# Minibinder contacts on a Streptomyces ricin B lectin domain-containing protein

A site made largely of β-strands poses two chemical problems: a binder must fit against nonpolar side chains, and it must compensate any backbone polar groups that it shields from water. The target here, a ricin B lectin domain-containing protein from Streptomyces, presents such a site.

Target sequence: MARIARTALTAAAGLAALLGGATTAHAEPNTTYFRFAAEHSGKCLTVAGGSLANGAAAVQSTCTTGDNQLFALKPAGQGHFMIQAKHSGRCLTTGADLNWKVQQKWCTSDLSTQRWRMVLVDMTTGLHQLRPVDQPAYCLTVPDYSTADGVQPGIGQCQNVSPQRWTATASVS

Starting minibinder: NKALEKIKELKKYAIDNGLKDEEILKDFEKFEKLAEEKPEVFTESRLAMIKAFAAAGIYPLNQ

In silico complex, binder last:
Amino acid sequence: MARIARTALTAAAGLAALLGGATTAHAEPNTTYFRFAAEHSGKCLTVAGGSLANGAAAVQSTCTTGDNQLFALKPAGQGHFMIQAKHSGRCLTTGADLNWKVQQKWCTSDLSTQRWRMVLVDMTTGLHQLRPVDQPAYCLTVPDYSTADGVQPGIGQCQNVSPQRWTATASVS
Amino acid sequence: NKALEKIKELKKYAIDNGLKDEEILKDFEKFEKLAEEKPEVFTESRLAMIKAFAAAGIYPLNQ
């Protein structure tokens, strides 16, 4: 009669309650989400495959309406942001342990590897650099000027070139 | 002009969020000037990004 725990709503609610506690009970009601598009490719910063997993890659991919391409900028003090993916509630992370690739990970407010500065480099077009706090002369960069879907950005020395320049579009719903 | 009004609102929002720094005022002066000259630059997305910077307490220019 274990299937009488067909209050599977309870089991699914238990899973949803864990995620709901992380995603709904703590979410700001008026959170603004942004889609970031790389200038050279027009493609969007994306958590690959919409994965919920800790360690899932950030990639560039064709822009969609998916929540895995929407990010909140969470103030972290000192002019820094955490960049939180809407679909997973996880934060964009880089660092030496990741060979400076970018992944989503559980948000941890005191980790410098999850803190970013954004620098407006063109006021007229709204192009920004996303700079990891631990490497302030380095920028989120799509390697090799690649325009392919699934290419994982790393960080490269900031040279104000198009694979390092990102527009931000606010979610319209 | 609506863009200029929105920029002035965001300036007040930044000040109310605890930043009275002269650097922030200079950034908003540049935005106010641009809003007067080219208001079409200040789309809803751009205003949302400026608000996000204001909430963080700094909007550093690329210098």
């Amino acid at each position: 009669m274990a299937r009488i725990a067909r209050t599977a709503l309870t089991a699914a609610a238990g899973l949803a309650a864990l995620l709901g506690g992380a995603t709904t009970a703590h979410a700001e009601p008026n959170t603004t989400y942004f889609r970031f598009a790389a200038e050279h490719s027009g493609k969007c910063l994306t958590v690959a495959g919409g994965s919920l997993a800790n360690g899932a890659a950030a990639v560039q991919s064709t822009c969609t309406t998916g929540d895995n391409q929407l990010f909140a900028l969470k103030p972290a003090g000192q002019g820094h942001f955490m960049i939180q993916a809407k679909h997973s509630g996880r934060c964009l992370t880089t660092g030496a342990d990741l060979n400076w690739k970018v992944q989503q990970k559980w948000c941890t407010s005191d980790l410098s590897t999850q803190r970013w500065r954004m620098v407006l480099v063109d006021m007229t077009t709204g192009l920004h650099q996303l700079r990891p706090v631990d490497q302030p002369a380095y920028c989120l960069t799509v390697p090799d000027y690649s325009t392919a879907d699934g290419v994982q950005p790393g960080i490269g020395q900031c040279q104000n070139v198009s694979p390092q320049r990102w527009t931000a579009t606010a979610s319209v719903s | 002009n609506k863009a200029l009004e929105k920029i002035k609102e965001l300036k007040k929002y930044a000040i109310d969020n605890g930043l009275k720094d002269e650097e922030i005022l200079k950034d908003f002066e540049k935005f106010e000037k641009l809003a007067e000259e080219k208001p079409e630059v200040f789309t809803e997305s751009r205003l949302a990004m400026i608000k996000a910077f204001a909430a963080a307490g700094i909007y550093p220019l690329n210098q």

All structures and binding effects described here are computed predictions, not measurements. Each step alters the template, meaning the best design so far. Changed residues belong to the binder, and their contact partners to the target.

## Helix 3 and its neighbours

If the binder undergoes A48I and P60Q, its complex is predicted to form less readily. A48 rests on target F34, whereas the bulkier isoleucine meets T32 and A170 in a shifted pose. Glutamine loses the proline's faint contact with target M118, V119 and L120. Either change could be responsible, and neither is kept.

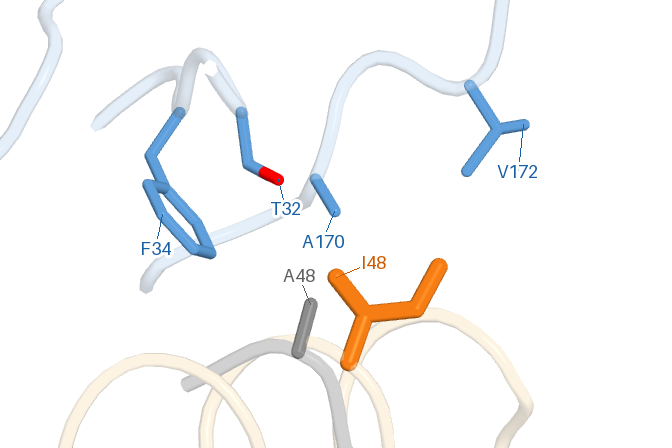
A48I beside target T32, F34, A170 and V172, with the old side chain gray, the new one orange and target residues blue. Only one of the repeated predictions is pictured each time, with dashes for its possible hydrogen bonds; the description keeps to bonds found in a majority of the models.

On a quick reading of the prediction, F31G with S45M seems to hurt binding badly. In the template, F31 covers target L120 and M123, while S45 touches T169 and hydrogen-bonds to the A170 backbone. The variant cannot be placed reliably, perhaps because it lacks both the ring and the hydroxyl.

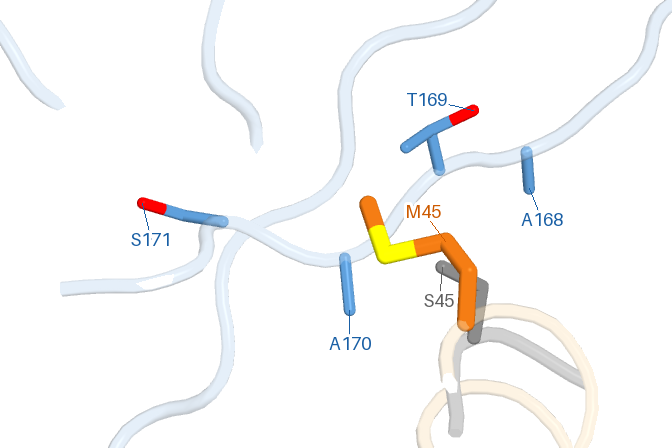
S45M near target A168, T169, A170 and S171, with the variant laid onto the template's pose.

Next to the template, the M49I/Y59F variant is predicted to bind about equally well. M49 reaches target F34, F36, L73, M118 and H128, while isoleucine keeps only F34 and H128, suggesting that this reach is dispensable. Neither residue at binder position 59 makes steady contact. The template stays.

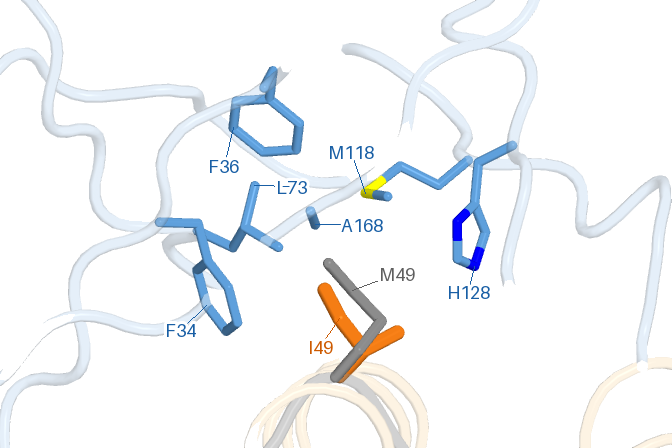
M49I among target F34, F36, L73, M118, H128 and A168.

The M49T/A56L variant is a stronger predicted binder than the template. Threonine touches target F34 and A168 and hydrogen-bonds to the A170 backbone, a bond that binder S45 gives up. Leucine keeps the alanine's contact with target P75 and exchanges F81 for F34. A small polar residue and a larger nonpolar one may suit the shifted pose together. Both are carried forward.

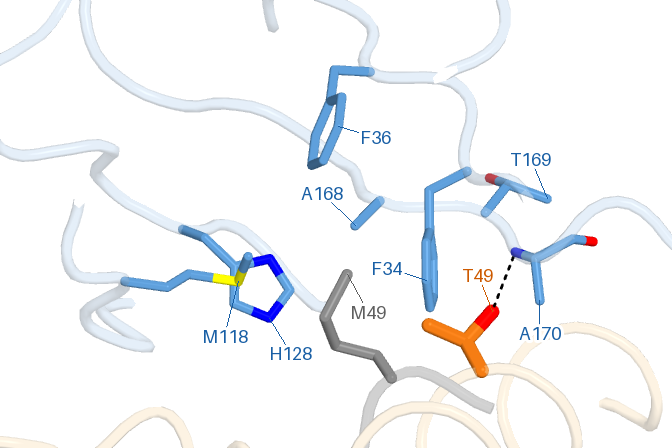
M49T with target F34, M118, A168, T169 and A170.

With V41A and F53M, modelled binding improves relative to the template. Alanine settles against target T124, which valine only grazes, and binder K38 joins it there. M53 retains target F34 and M118 but releases L73 and A168. The slimmer side chains may let the binder seat more comfortably, and both enter the template.

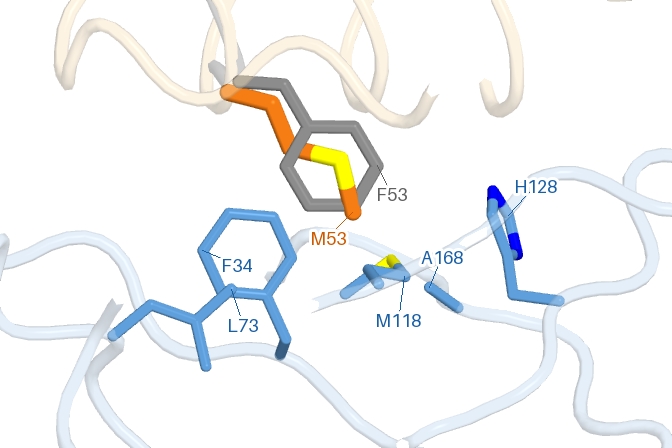
F53M with target F34, L73, M118, H128 and A168.

## The binder's tail and the target's strand and loop

If the binder takes on I58Y and N62E, the complex is expected to form far less readily. I58 lies against target L73 and F81, but tyrosine only brushes F81. Glutamate trades the asparagine's packing on target M123 for marginal contacts, and binder Q63 loses its backbone bond to L120. Added bulk or charge may displace the tail.

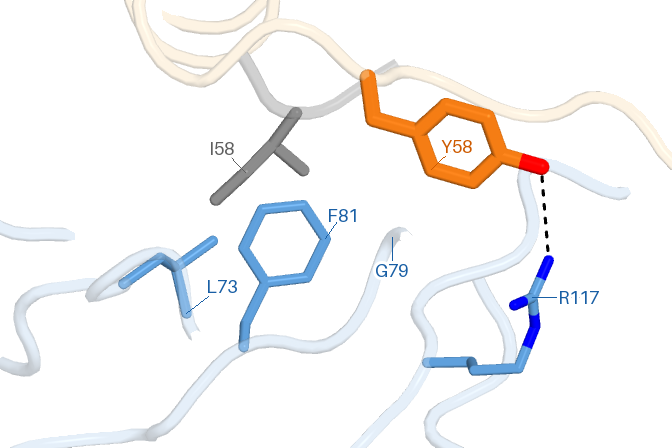
I58Y near target L73, G79, F81 and R117.

At first pass, R46Q with M53L seems to weaken predicted binding severely. Glutamine preserves the bonds to the backbone of target M123 and T124, and leucine still meets F34 and M118, so these contacts do not explain the result. The pose shifts, however, costing the binder contacts elsewhere, including the backbone bond from its L61 to target L120.

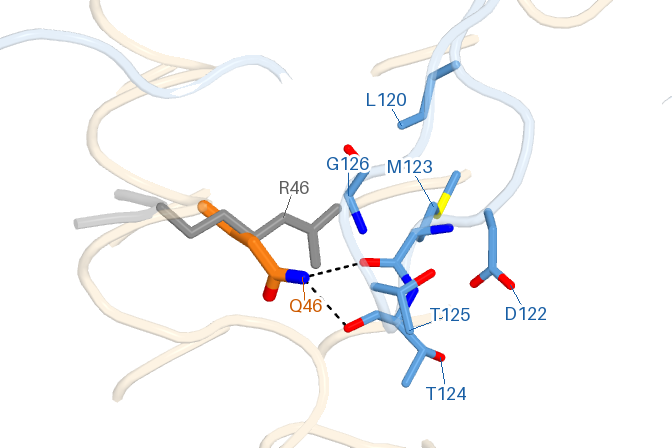
R46Q beside target D122, M123, T124, T125 and G126.

Compared with the template, the L34Q/P60R variant is predicted to bind far worse. Binder L34 originally leans on target M123, and P60 nestles among M118, V119, L120 and H128. No dependable pose emerges for the variant. Polar and charged replacements plausibly suit these largely nonpolar surfaces poorly.

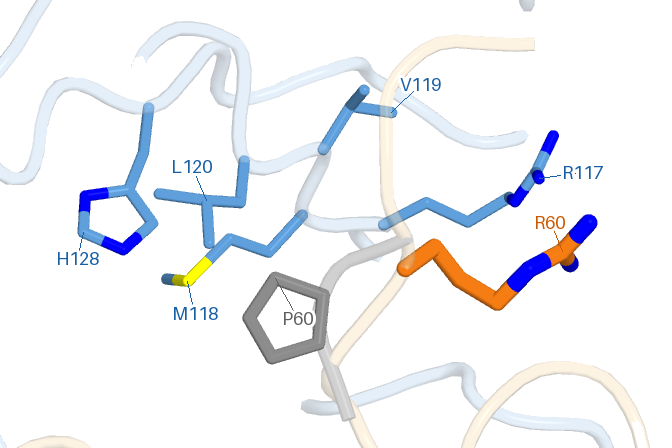
P60R with target R117, M118, V119, L120 and H128.

The L61P/Q63K variant is modelled as a stronger binder than the template. Both positions keep their backbone hydrogen bonds with target L120, and lysine touches V119 as glutamine does. Between them, binder N62 gains a bond to the L120 backbone. Proline may steady the tail by restricting its backbone, although lysine's contribution cannot be separated. Both changes are adopted.

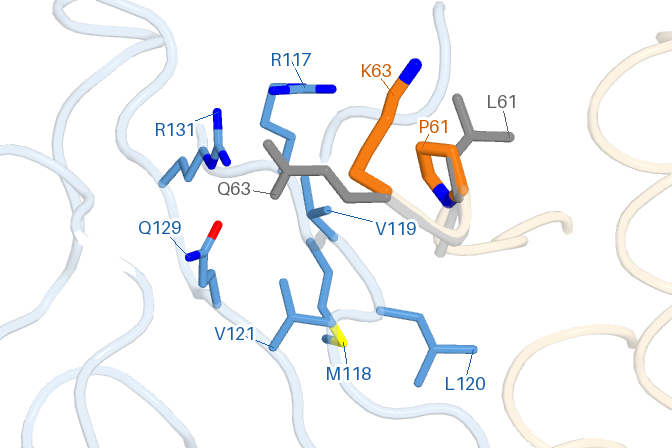
Q63K and L61P along target M118, V119, L120 and V121.

With F31L and N62K, computed binding deteriorates sharply against the new template. Leucine keeps target M123 but loses L120. Lysine forfeits the asparagine's bond to target L120 and its packing on M123, only skimming Q78, R117 and M118. Both changes thus loosen contact with the same patch, which may explain the drop.

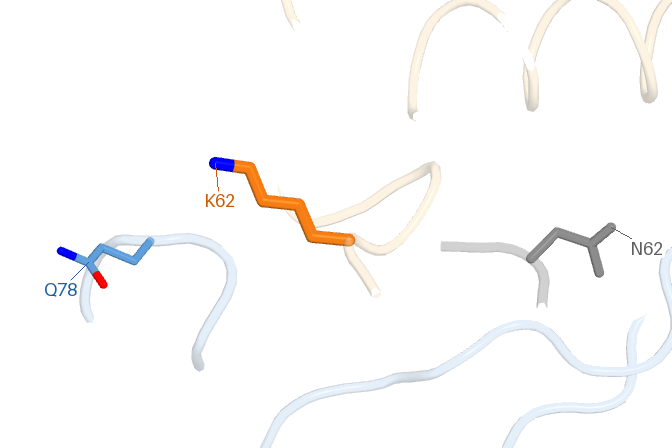
N62K near target Q78, with the old binder laid onto the new pose.

If the binder undergoes I58R and N62H, its complex is predicted to form much less readily. Arginine abandons target L73 and F81, a greasy pair that probably disfavors a charge. Histidine loses the asparagine's hold on target L120 and M123 and merely grazes R117. Binder M53 and L56 also leave target F34.

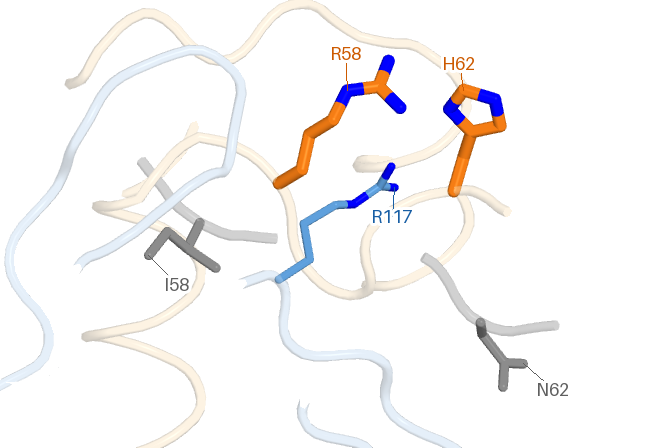
N62H and I58R with target R117, the old binder laid onto the new pose.

## Helix packing and the adjoining tail

In brief, L56G with P60A seems to hurt modelled binding greatly. Glycine makes a backbone bond with target G79 but has no side chain to cover F34 and P75. Alanine keeps none of the proline's steady contacts with target M118, V119, L120 and H128. One new bond apparently cannot repay the lost packing.

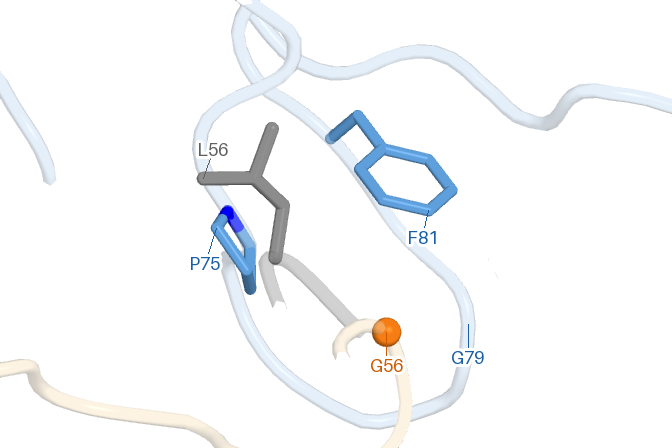
L56G near target P75, G79 and F81, with the old binder laid onto the new pose.

Next to the template, the P61S/K63Q variant is expected to bind worse. Serine retains the backbone bond to target L120, whereas position 63 loses its own while still touching V119. Glutamine makes that bond in an earlier template, so a more flexible tail is a plausible cause, though unproven.

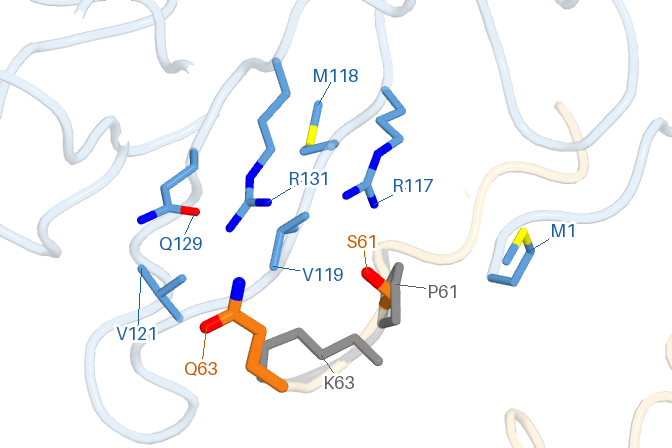
K63Q and P61S with target R117, M118, V119 and V121.

The K30F/A52I variant is a far weaker predicted binder than the template. K30 lies on target M123 and A52 on F34, but the variant has no trustworthy placement to compare. Isoleucine may be too large where alanine fits closely, and the new ring could also interfere.

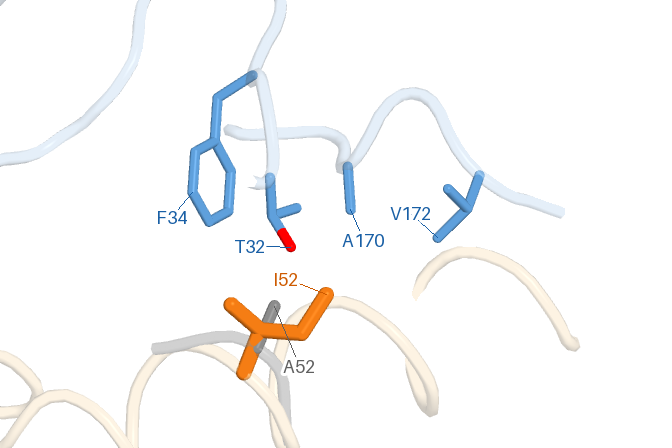
A52I beside target T32, F34, A170 and V172.

With A52G and L56I, predicted binding falls far below the template's. Glycine scarcely reaches target F34, and isoleucine exchanges F34 for L73 while keeping P75. Binder P60 also loses most of its packing. Taken with the preceding step, this suggests that alanine is about the size that position 52 accommodates.

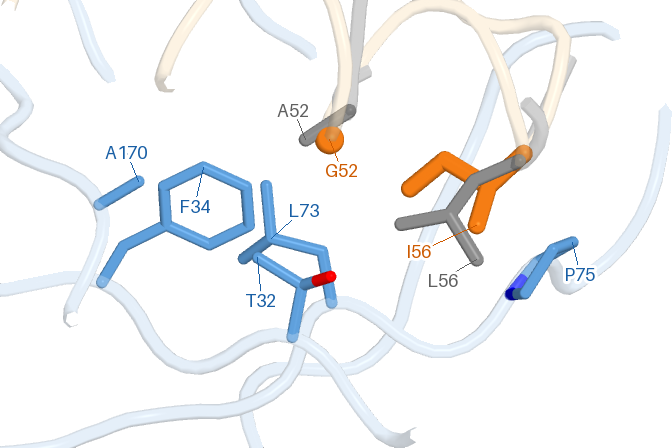
L56I and A52G with target T32, F34, L73, P75 and A170.

If the binder receives T49M and K63Q, the complex is expected to form far less readily. Methionine returns to target F36, L73 and M118 but lacks the threonine's bond to A170. Binder M53 and L56 leave target F34, and Q63 has no steady contact. The longer side chain at 49 may impose a pose that the remaining interface fits poorly.

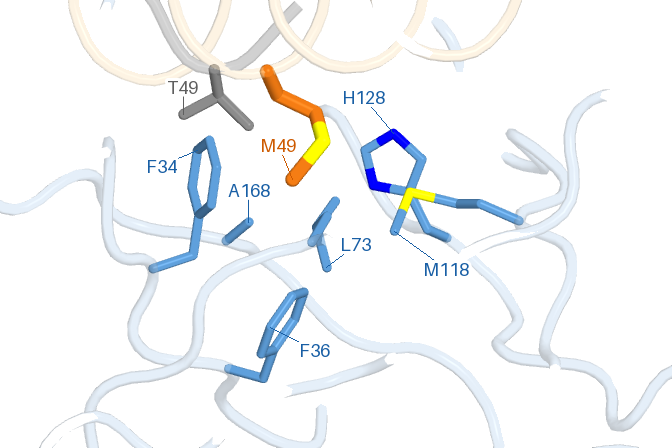
T49M among target F34, F36, L73 and M118, with the old binder laid onto the new pose.

On a quick reading, F31L with T49I seems to damage predicted binding heavily. Leucine again loses target L120. Isoleucine branches like threonine and still touches target F34 and A168, but it has no hydroxyl, and the A170 bond passes to binder S45 as the pose shifts. Either change could account for the result.

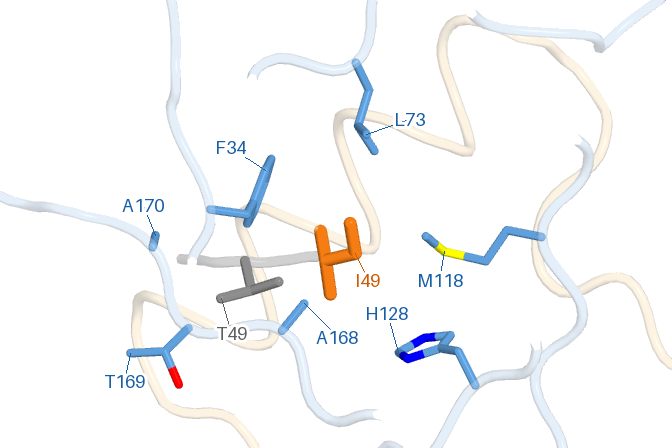
T49I with target F34, M118, H128, A168, T169 and A170.

## The assembled interface

The best design carries V41A, M49T, F53M, A56L, L61P and Q63K, and is predicted to bind far better than the start, with a confidently modelled interface.

Final sequence: NKALEKIKELKKYAIDNGLKDEEILKDFEKFEKLAEEKPEAFTESRLATIKAMAALGIYPPNK

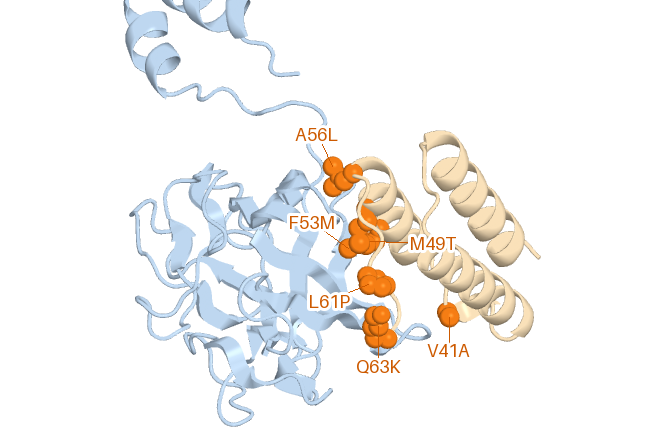
The final complex, with the target pale blue, the binder pale orange and side chains that differ from the start as orange spheres.

Because every step pairs two changes, preferences at single positions are inferences. The predictions favor closely fitted nonpolar cover for target F34 from binder A52, M53 and L56, alongside a small polar T49 that bonds to the target's A170 backbone. At the target's M123 and T124 loop, they favor an aromatic F31, an aliphatic L34 and a small A41 on the binder, with R46 supplying hydrogen bonds.

In the binder's tail, the predictions favor nonpolar I58 against target L73 and F81, and compact P60 against the strand bearing L120. Binder P61, N62 and K63 then hydrogen-bond to the backbone of target L120. The predictions disfavor charged side chains at binder positions 58, 60 and 62, glycine at 31, 52 or 56, added bulk at 52, and larger nonpolar replacements for T49.